Designing a minibinder against a SWIM-type domain protein

The surface our binder covers is a largely hydrophobic stretch of strands and helices, edged with charged residues, on a SWIM-type domain-containing protein from the TACK group.

Target sequence: MDDEVKRIKIHSMLSSLPWRSAIKALKYALRDKVERHSFSPSGRYFYVVRGELSDHIVLDDVFCSCMDHYLNVVIRGKRRACHHIASVVIAREFGKIREIEHKDQEFLGILRKIMLSEGMVIDV

Our starting design is a 93-residue helical minibinder: MSSLREEAREIARHLERRGILSRESDREKLGRALRGAEIVREVFAERFGGRRRRSRERRRRVVYPLLYKVAMLRRLDPDISDEVIKDLVREML

Every structure and outcome here is computed, not measured. Each step modifies the incumbent, the best design so far. Swaps are always on the binder, and the residues they touch are the target's.

Step 1. We swap phenylalanine 48 to alanine, lysine 69 to arginine and leucine 76 to alanine. Binder Phe48 rests on Ile122 and Val124, Lys69 pairs with Glu118, and Leu76 meets Phe46, Leu59, Phe107 and Leu111. Predicted affinity holds steady, so the incumbent stays. Arginine preserves the salt bridge, and the packing the alanines surrender seems dispensable.

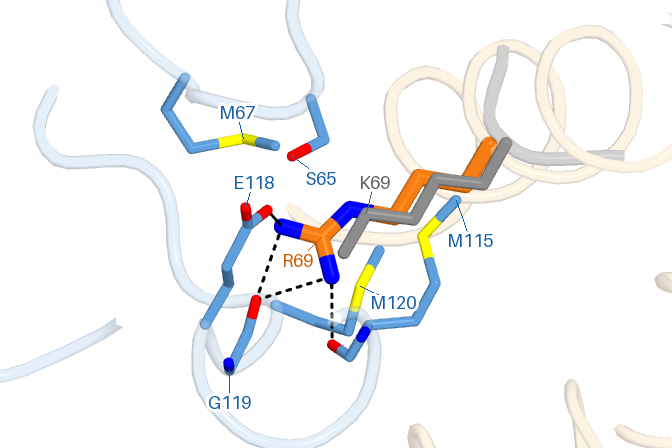
Lysine 69 to arginine near target Met115 and Glu118, with old side chain gray, new orange and target blue. Only one of the repeated predictions is pictured each time, with dashes for its possible hydrogen bonds; the text counts only contacts that most of the models share.

Step 2. Next come isoleucine 11 to valine, phenylalanine 48 to asparagine and leucine 93 to isoleucine. The first grazes Tyr70; the others touch Ile122. The calculation has no preference, and we keep the incumbent. The variant cannot be placed reliably, leaving its contacts unknown.

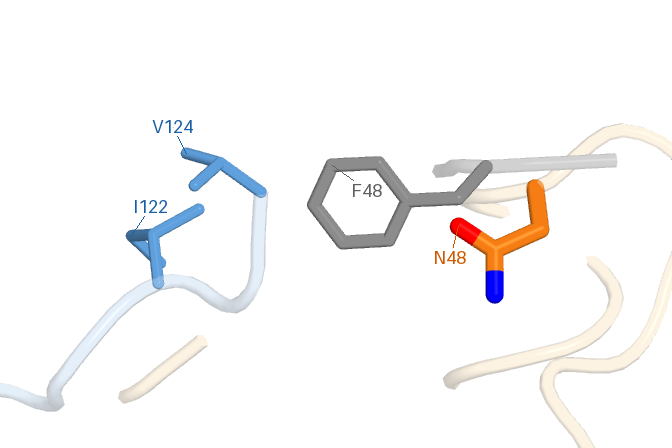
Phenylalanine 48 to asparagine, with target Ile122 and Val124.

Step 3. We try lysine 69 to isoleucine, at the Glu118 salt bridge, and leucine 76 to tyrosine, against Leu59 and Leu111. Predicted affinity decreases. The pose is uncertain, but lost charge or crowding by tyrosine could be responsible.

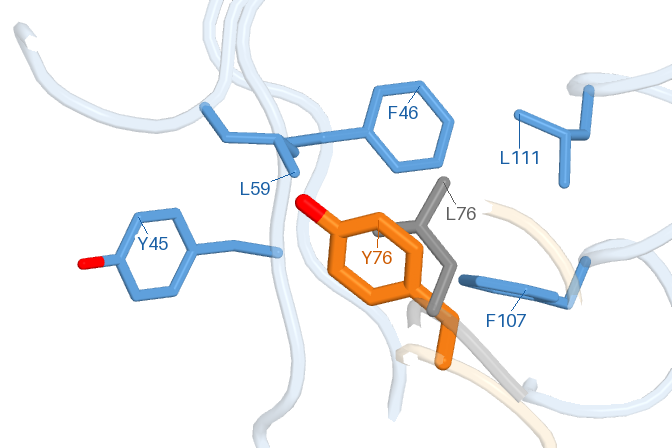
Leucine 76 to tyrosine, overlaid on the earlier pose, with target Phe46, Leu59 and Leu111.

Step 4. Now take arginine 58 to phenylalanine and tyrosine 64 to alanine, which touch Asp123 and Tyr70 respectively. Predicted binding is essentially unchanged, and the incumbent remains. Alanine still reaches Tyr70, while the Asp123 salt bridge disappears, suggesting it contributes little.

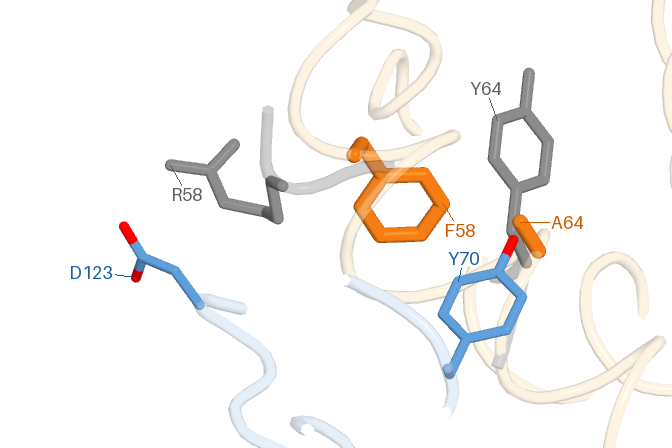
Arginine 58 to phenylalanine and tyrosine 64 to alanine, with target Asp123 and Tyr70.

Step 5. We swap isoleucine 20 to glutamine, arginine 61 to glutamine and tyrosine 68 to phenylalanine. The first touches Phe63, the second skims Met67, and the third hydrogen-bonds to His69. The calculation finds little difference, so nothing carries forward. Binder Gln20 loses contact, but Phe68 still packs on Phe63, Tyr70 and Val74, so the hydroxyl looks optional.

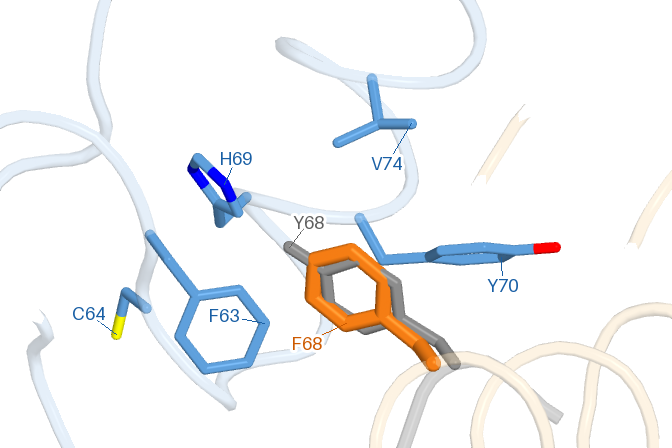
Tyrosine 68 to phenylalanine, with target Phe63, His69, Tyr70 and Val74.

Step 6. Consider arginine 41 to alanine, away from the interface, and methionine 72 to phenylalanine, in helix 3 against Ile57, Phe63 and Met115. Predicted affinity increases, giving us a new incumbent. The ring adds Leu59, Cys64 and Ser65 as partners. Its broad face probably fills this hydrophobic patch better, though the swaps are not separated.

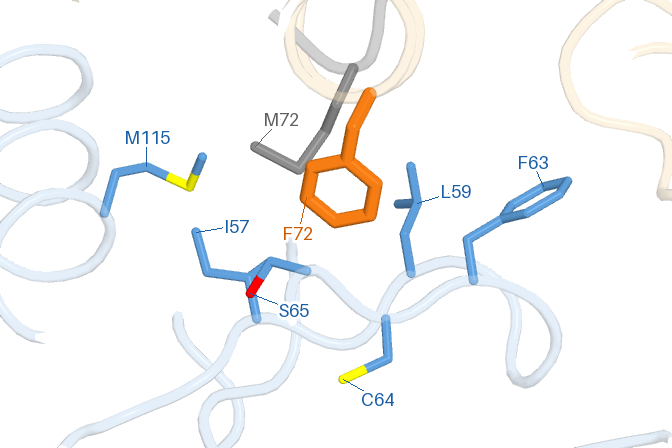
Methionine 72 to phenylalanine, with target Ile57, Leu59, Phe63 and Ser65.

Step 7. We swap leucine 73 to valine and methionine 92 to serine. The leucine lies on Leu111 and Met115; the methionine brushes Met115, Leu116 and Met120. This is predicted to weaken binding. No dependable pose emerges, but shorter side chains may leave that greasy helix uncovered.

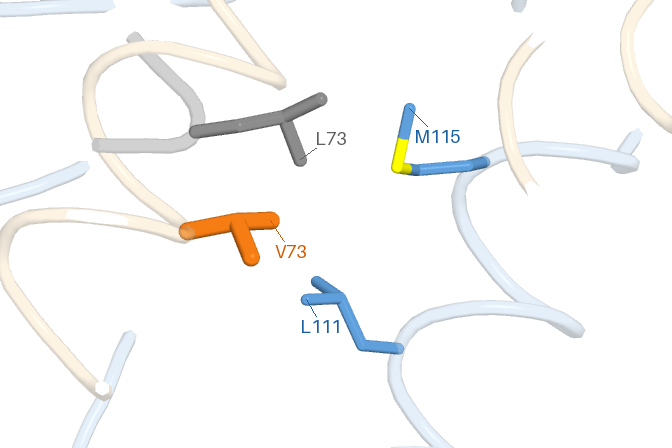
Leucine 73 to valine, with target Leu111 and Met115.

Step 8. Here we pair leucine 73 to glutamine, at that same helix, with arginine 75 to alanine, where arginine touches Leu59 and Phe63 and pairs with Asp60. Predicted affinity decreases sharply. Without a trustworthy pose, either a buried polar group or the missing salt bridge could explain it.

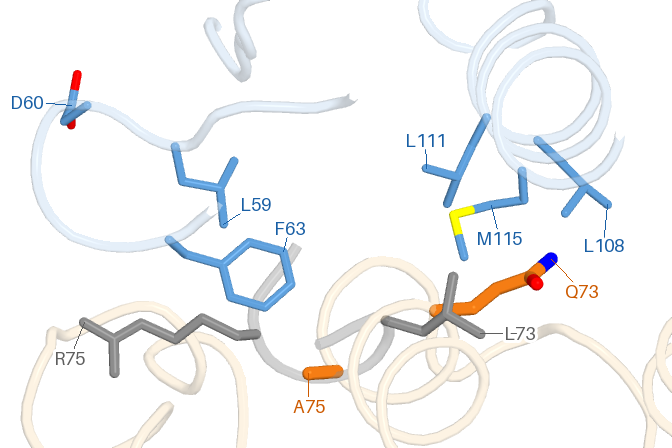
Leucine 73 to glutamine and arginine 75 to alanine, with target Leu111, Met115 and Asp60.

Step 9. We combine valine 62 to isoleucine, tyrosine 64 to methionine, lysine 69 to leucine and arginine 75 to valine. The originals touch Ile122, Tyr70 (lightly), Glu118 and Asp60 respectively. The calculation strongly disfavors this variant. Its placement is unresolved, but as in step 3, a hydrophobic residue 69 cannot pair with Glu118.

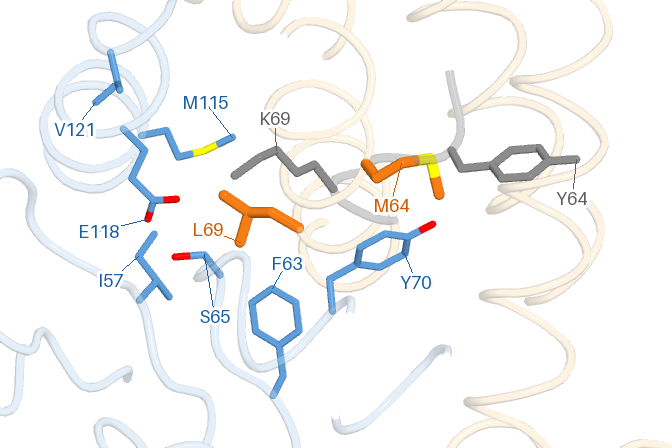
Lysine 69 to leucine and tyrosine 64 to methionine, with target Glu118 and Tyr70.

Step 10. We swap glutamate 7 to histidine, histidine 14 to phenylalanine, arginine 75 to alanine and leucine 76 to alanine. The first has no steady partner, the second grazes Val74, and the last two flank Leu59. The design is predicted to bind much more tightly and becomes the incumbent. In helix 1, binder His7 hydrogen-bonds to Tyr70 and touches Ile75, while Phe14 covers Val73 and Val74. The alanines retain Phe63, Leu59 and Leu111, perhaps letting the helices settle closer. Credit is shared, but the Asp60 salt bridge appears expendable, pointing to glutamine in step 8.

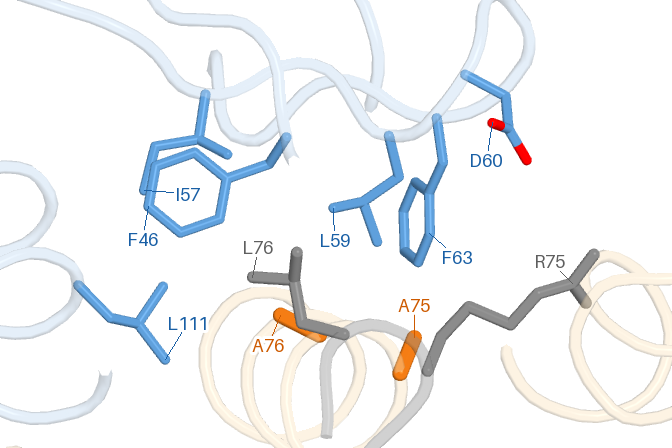
Leucine 76 to alanine and arginine 75 to alanine, with target Leu59, Asp60, Phe63 and Leu111.

Step 11. Next are phenylalanine 14 to valine, over Val73 and Val74, and phenylalanine 72 to isoleucine, on the Phe63 patch. Predicted affinity barely moves, and the incumbent stands. Valine keeps only Val74, and isoleucine only Ser65 and Met115. New packing by binder Arg18 and Ile20 may compensate.

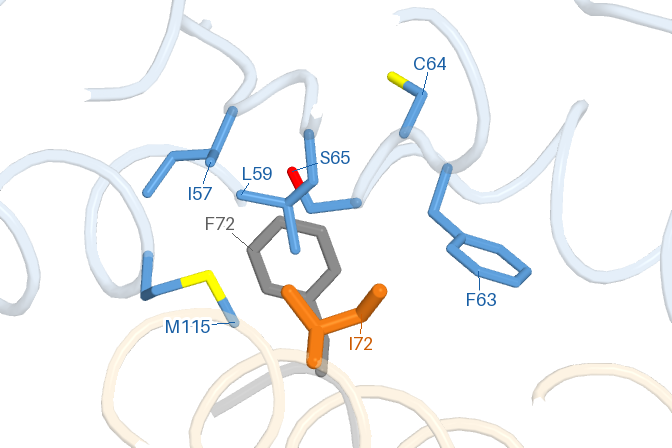
Phenylalanine 72 to isoleucine, with target Phe63, Ser65 and Met115.

Step 12. We take phenylalanine 72 to methionine, alanine 75 to arginine and alanine 76 to leucine, all around Leu59 and Phe63. The result is predicted to bind more weakly. The Asp60 salt bridge returns and leucine reaches Phe46, but methionine misses Leu59 and Met115. Extra contacts apparently need not mean a better fit.

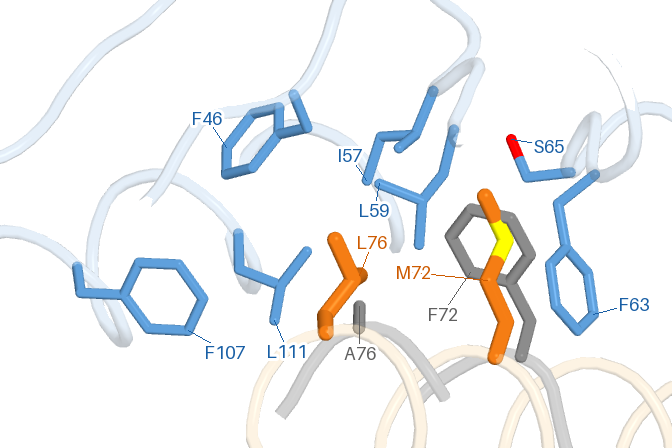
Phenylalanine 72 to methionine and alanine 76 to leucine, with target Phe46, Leu59 and Phe63.

Step 13. Now come glutamate 10 to arginine, barely reaching Ile75, and leucine 88 to phenylalanine, in helix 4 against Arg112. The calculation favors the pair, and we keep both. Arginine hydrogen-bonds to the Ile75 backbone, and the ring lies on Met115 and Leu116, plausibly a better match for a hydrophobic group. Either could contribute.

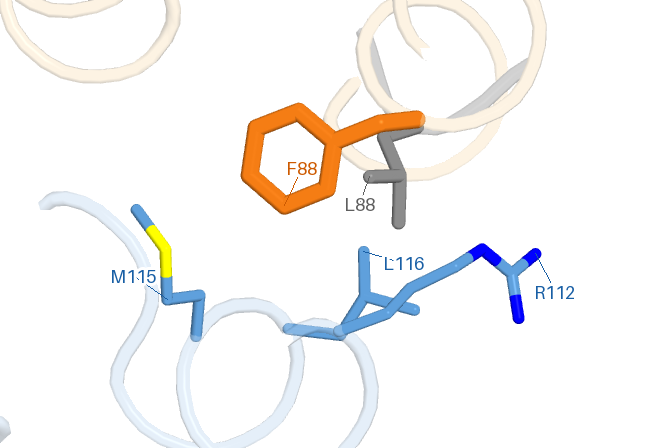
Leucine 88 to phenylalanine, with target Arg112, Met115 and Leu116.

Step 14. We swap tyrosine 64 to phenylalanine, alanine 71 to valine and valine 84 to asparagine. The first two graze Tyr70 and Phe63 respectively; the third has no steady partner. Predicted affinity increases, and all three carry forward. Asparagine now touches Leu108, though that hardly explains the gain.

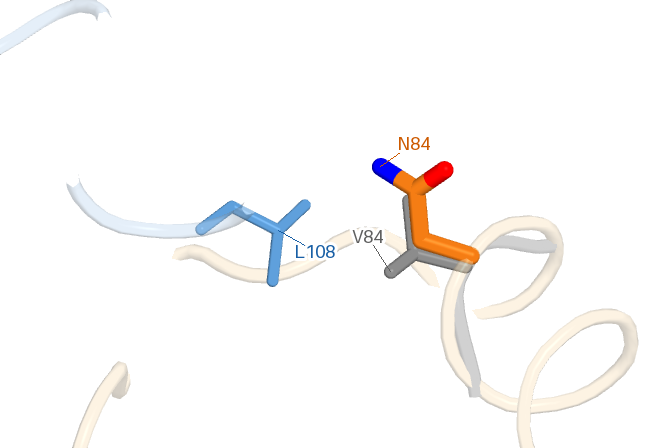
Valine 84 to asparagine, with target Leu108.

Step 15. We try isoleucine 11 to leucine, serine 22 to proline and aspartate 87 to serine. The isoleucine skims Val74, the serine lacks steady contact, and the aspartate barely meets Arg112. The trio is predicted to strengthen binding and becomes the incumbent. Binder Ser87 hydrogen-bonds to Arg112 through side chain and backbone, while proline may stiffen its loop.

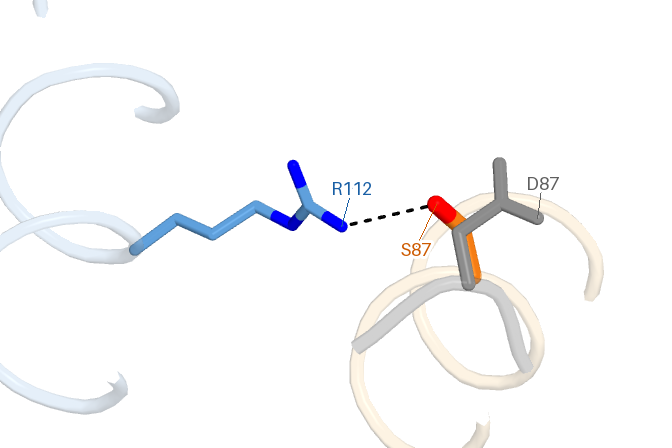
Aspartate 87 to serine, with target Arg112.

Step 16. Consider leucine 15 to tyrosine, against Phe63, and leucine 73 to glutamine, against Leu111 and Met115. Predicted affinity decreases steeply. Tyrosine keeps Phe63, but glutamine loses Leu111. With steps 7 and 8, this suggests the spot needs leucine's hydrophobic reach.

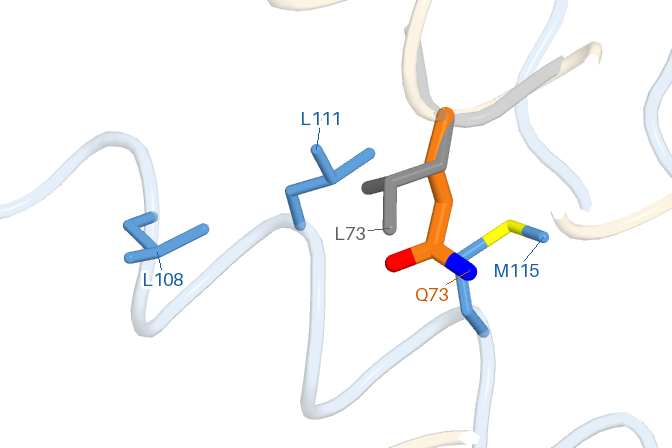
Leucine 73 to glutamine, with target Leu111 and Met115.

Step 17. We pair phenylalanine 72 to methionine, on the Phe63 patch, with alanine 76 to valine, against Leu59 and Leu111. This is predicted to weaken binding greatly. Methionine loses Leu59 and Cys64; valine gains Phe46 and Phe107, but its branching may crowd the interface.

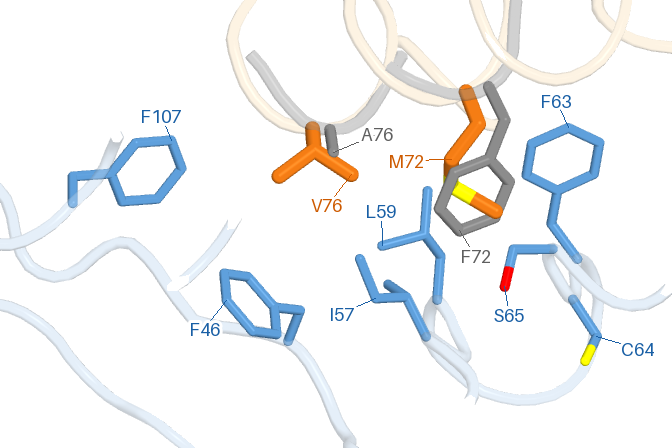
Phenylalanine 72 to methionine and alanine 76 to valine, with target Phe46, Leu59 and Phe63.

Step 18. We swap proline 22 to serine, off the interface, and phenylalanine 72 to methionine, on that same patch. The variant is strongly disfavored by the calculation. Methionine keeps all the ring's partners, so those contacts do not explain it; lost rigidity at either position might.

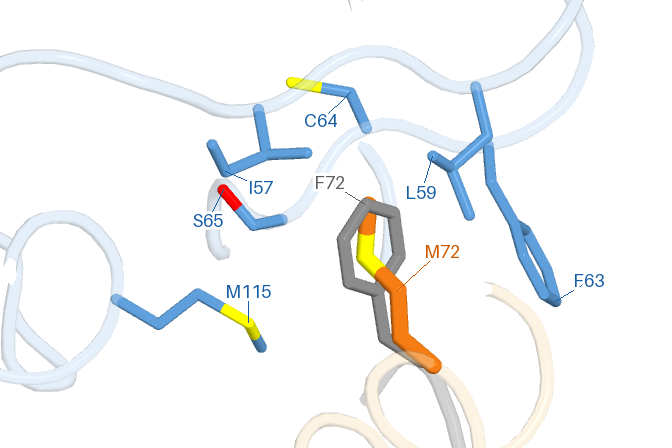
Phenylalanine 72 to methionine, with target Ile57, Leu59, Phe63 and Met115.

Step 19. We combine phenylalanine 14 to tyrosine, proline 22 to serine, lysine 29 to glutamine and alanine 76 to leucine. The first touches Phe63 and Val74, the last Leu59 and Leu111, and the others nothing steadily. Predicted affinity decreases. Tyrosine adds hydrogen bonds to Val62 and His69, but binder Asp77 loses its salt bridge to Arg44, possibly displaced by the neighboring leucine.

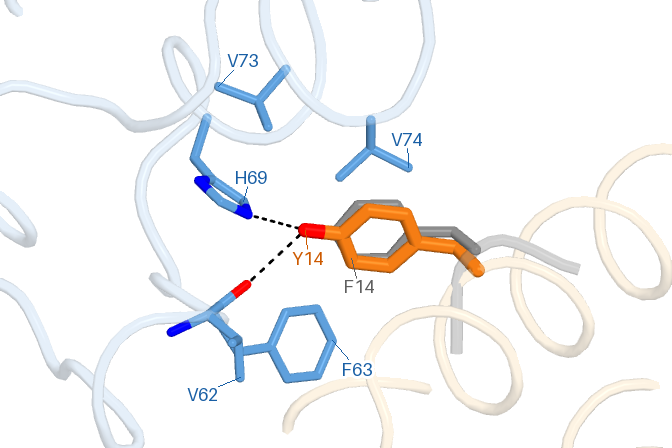
Phenylalanine 14 to tyrosine, with target Val62, Phe63, His69 and Val74.

The best design comes from step 15 and includes the swaps from steps 6, 10, 13 and 14. It is predicted to bind far more tightly than the start, with a confidently modelled interface.

Final sequence: MSSLREHARRLARFLERRGILPRESDREKLGRALRGAEIVAEVFAERFGGRRRRSRERRRRVVFPLLYKVVFLRAADPDISDENIKSFVREML

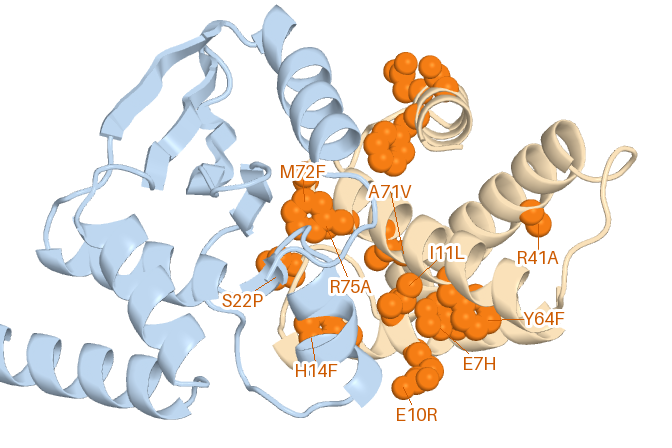
The final complex, target pale blue and binder pale orange, with changed side chains as orange spheres.

So what does this target want? The predictions favor a hydrophobic center on binder helix 3: Phe72 across target Ile57, Leu59 and Phe63, Leu73 against target Leu111 and Met115, and small alanines at 75 and 76. Beside it, they favor a positive charge at binder position 69 for target Glu118.

On the flanks, the favored design sets binder His7, Arg10 and Phe14 along the target helix bearing Tyr70, Val74 and Ile75. Binder Ser87 hydrogen-bonds to target Arg112, and binder Phe88 covers target Met115 and Leu116.

The predictions argue against methionine at binder position 72, shorter or polar residues at 73, hydrophobic ones at 69, bulk at 76, and giving up Pro22. Because swaps always come in groups, each preference remains an inference.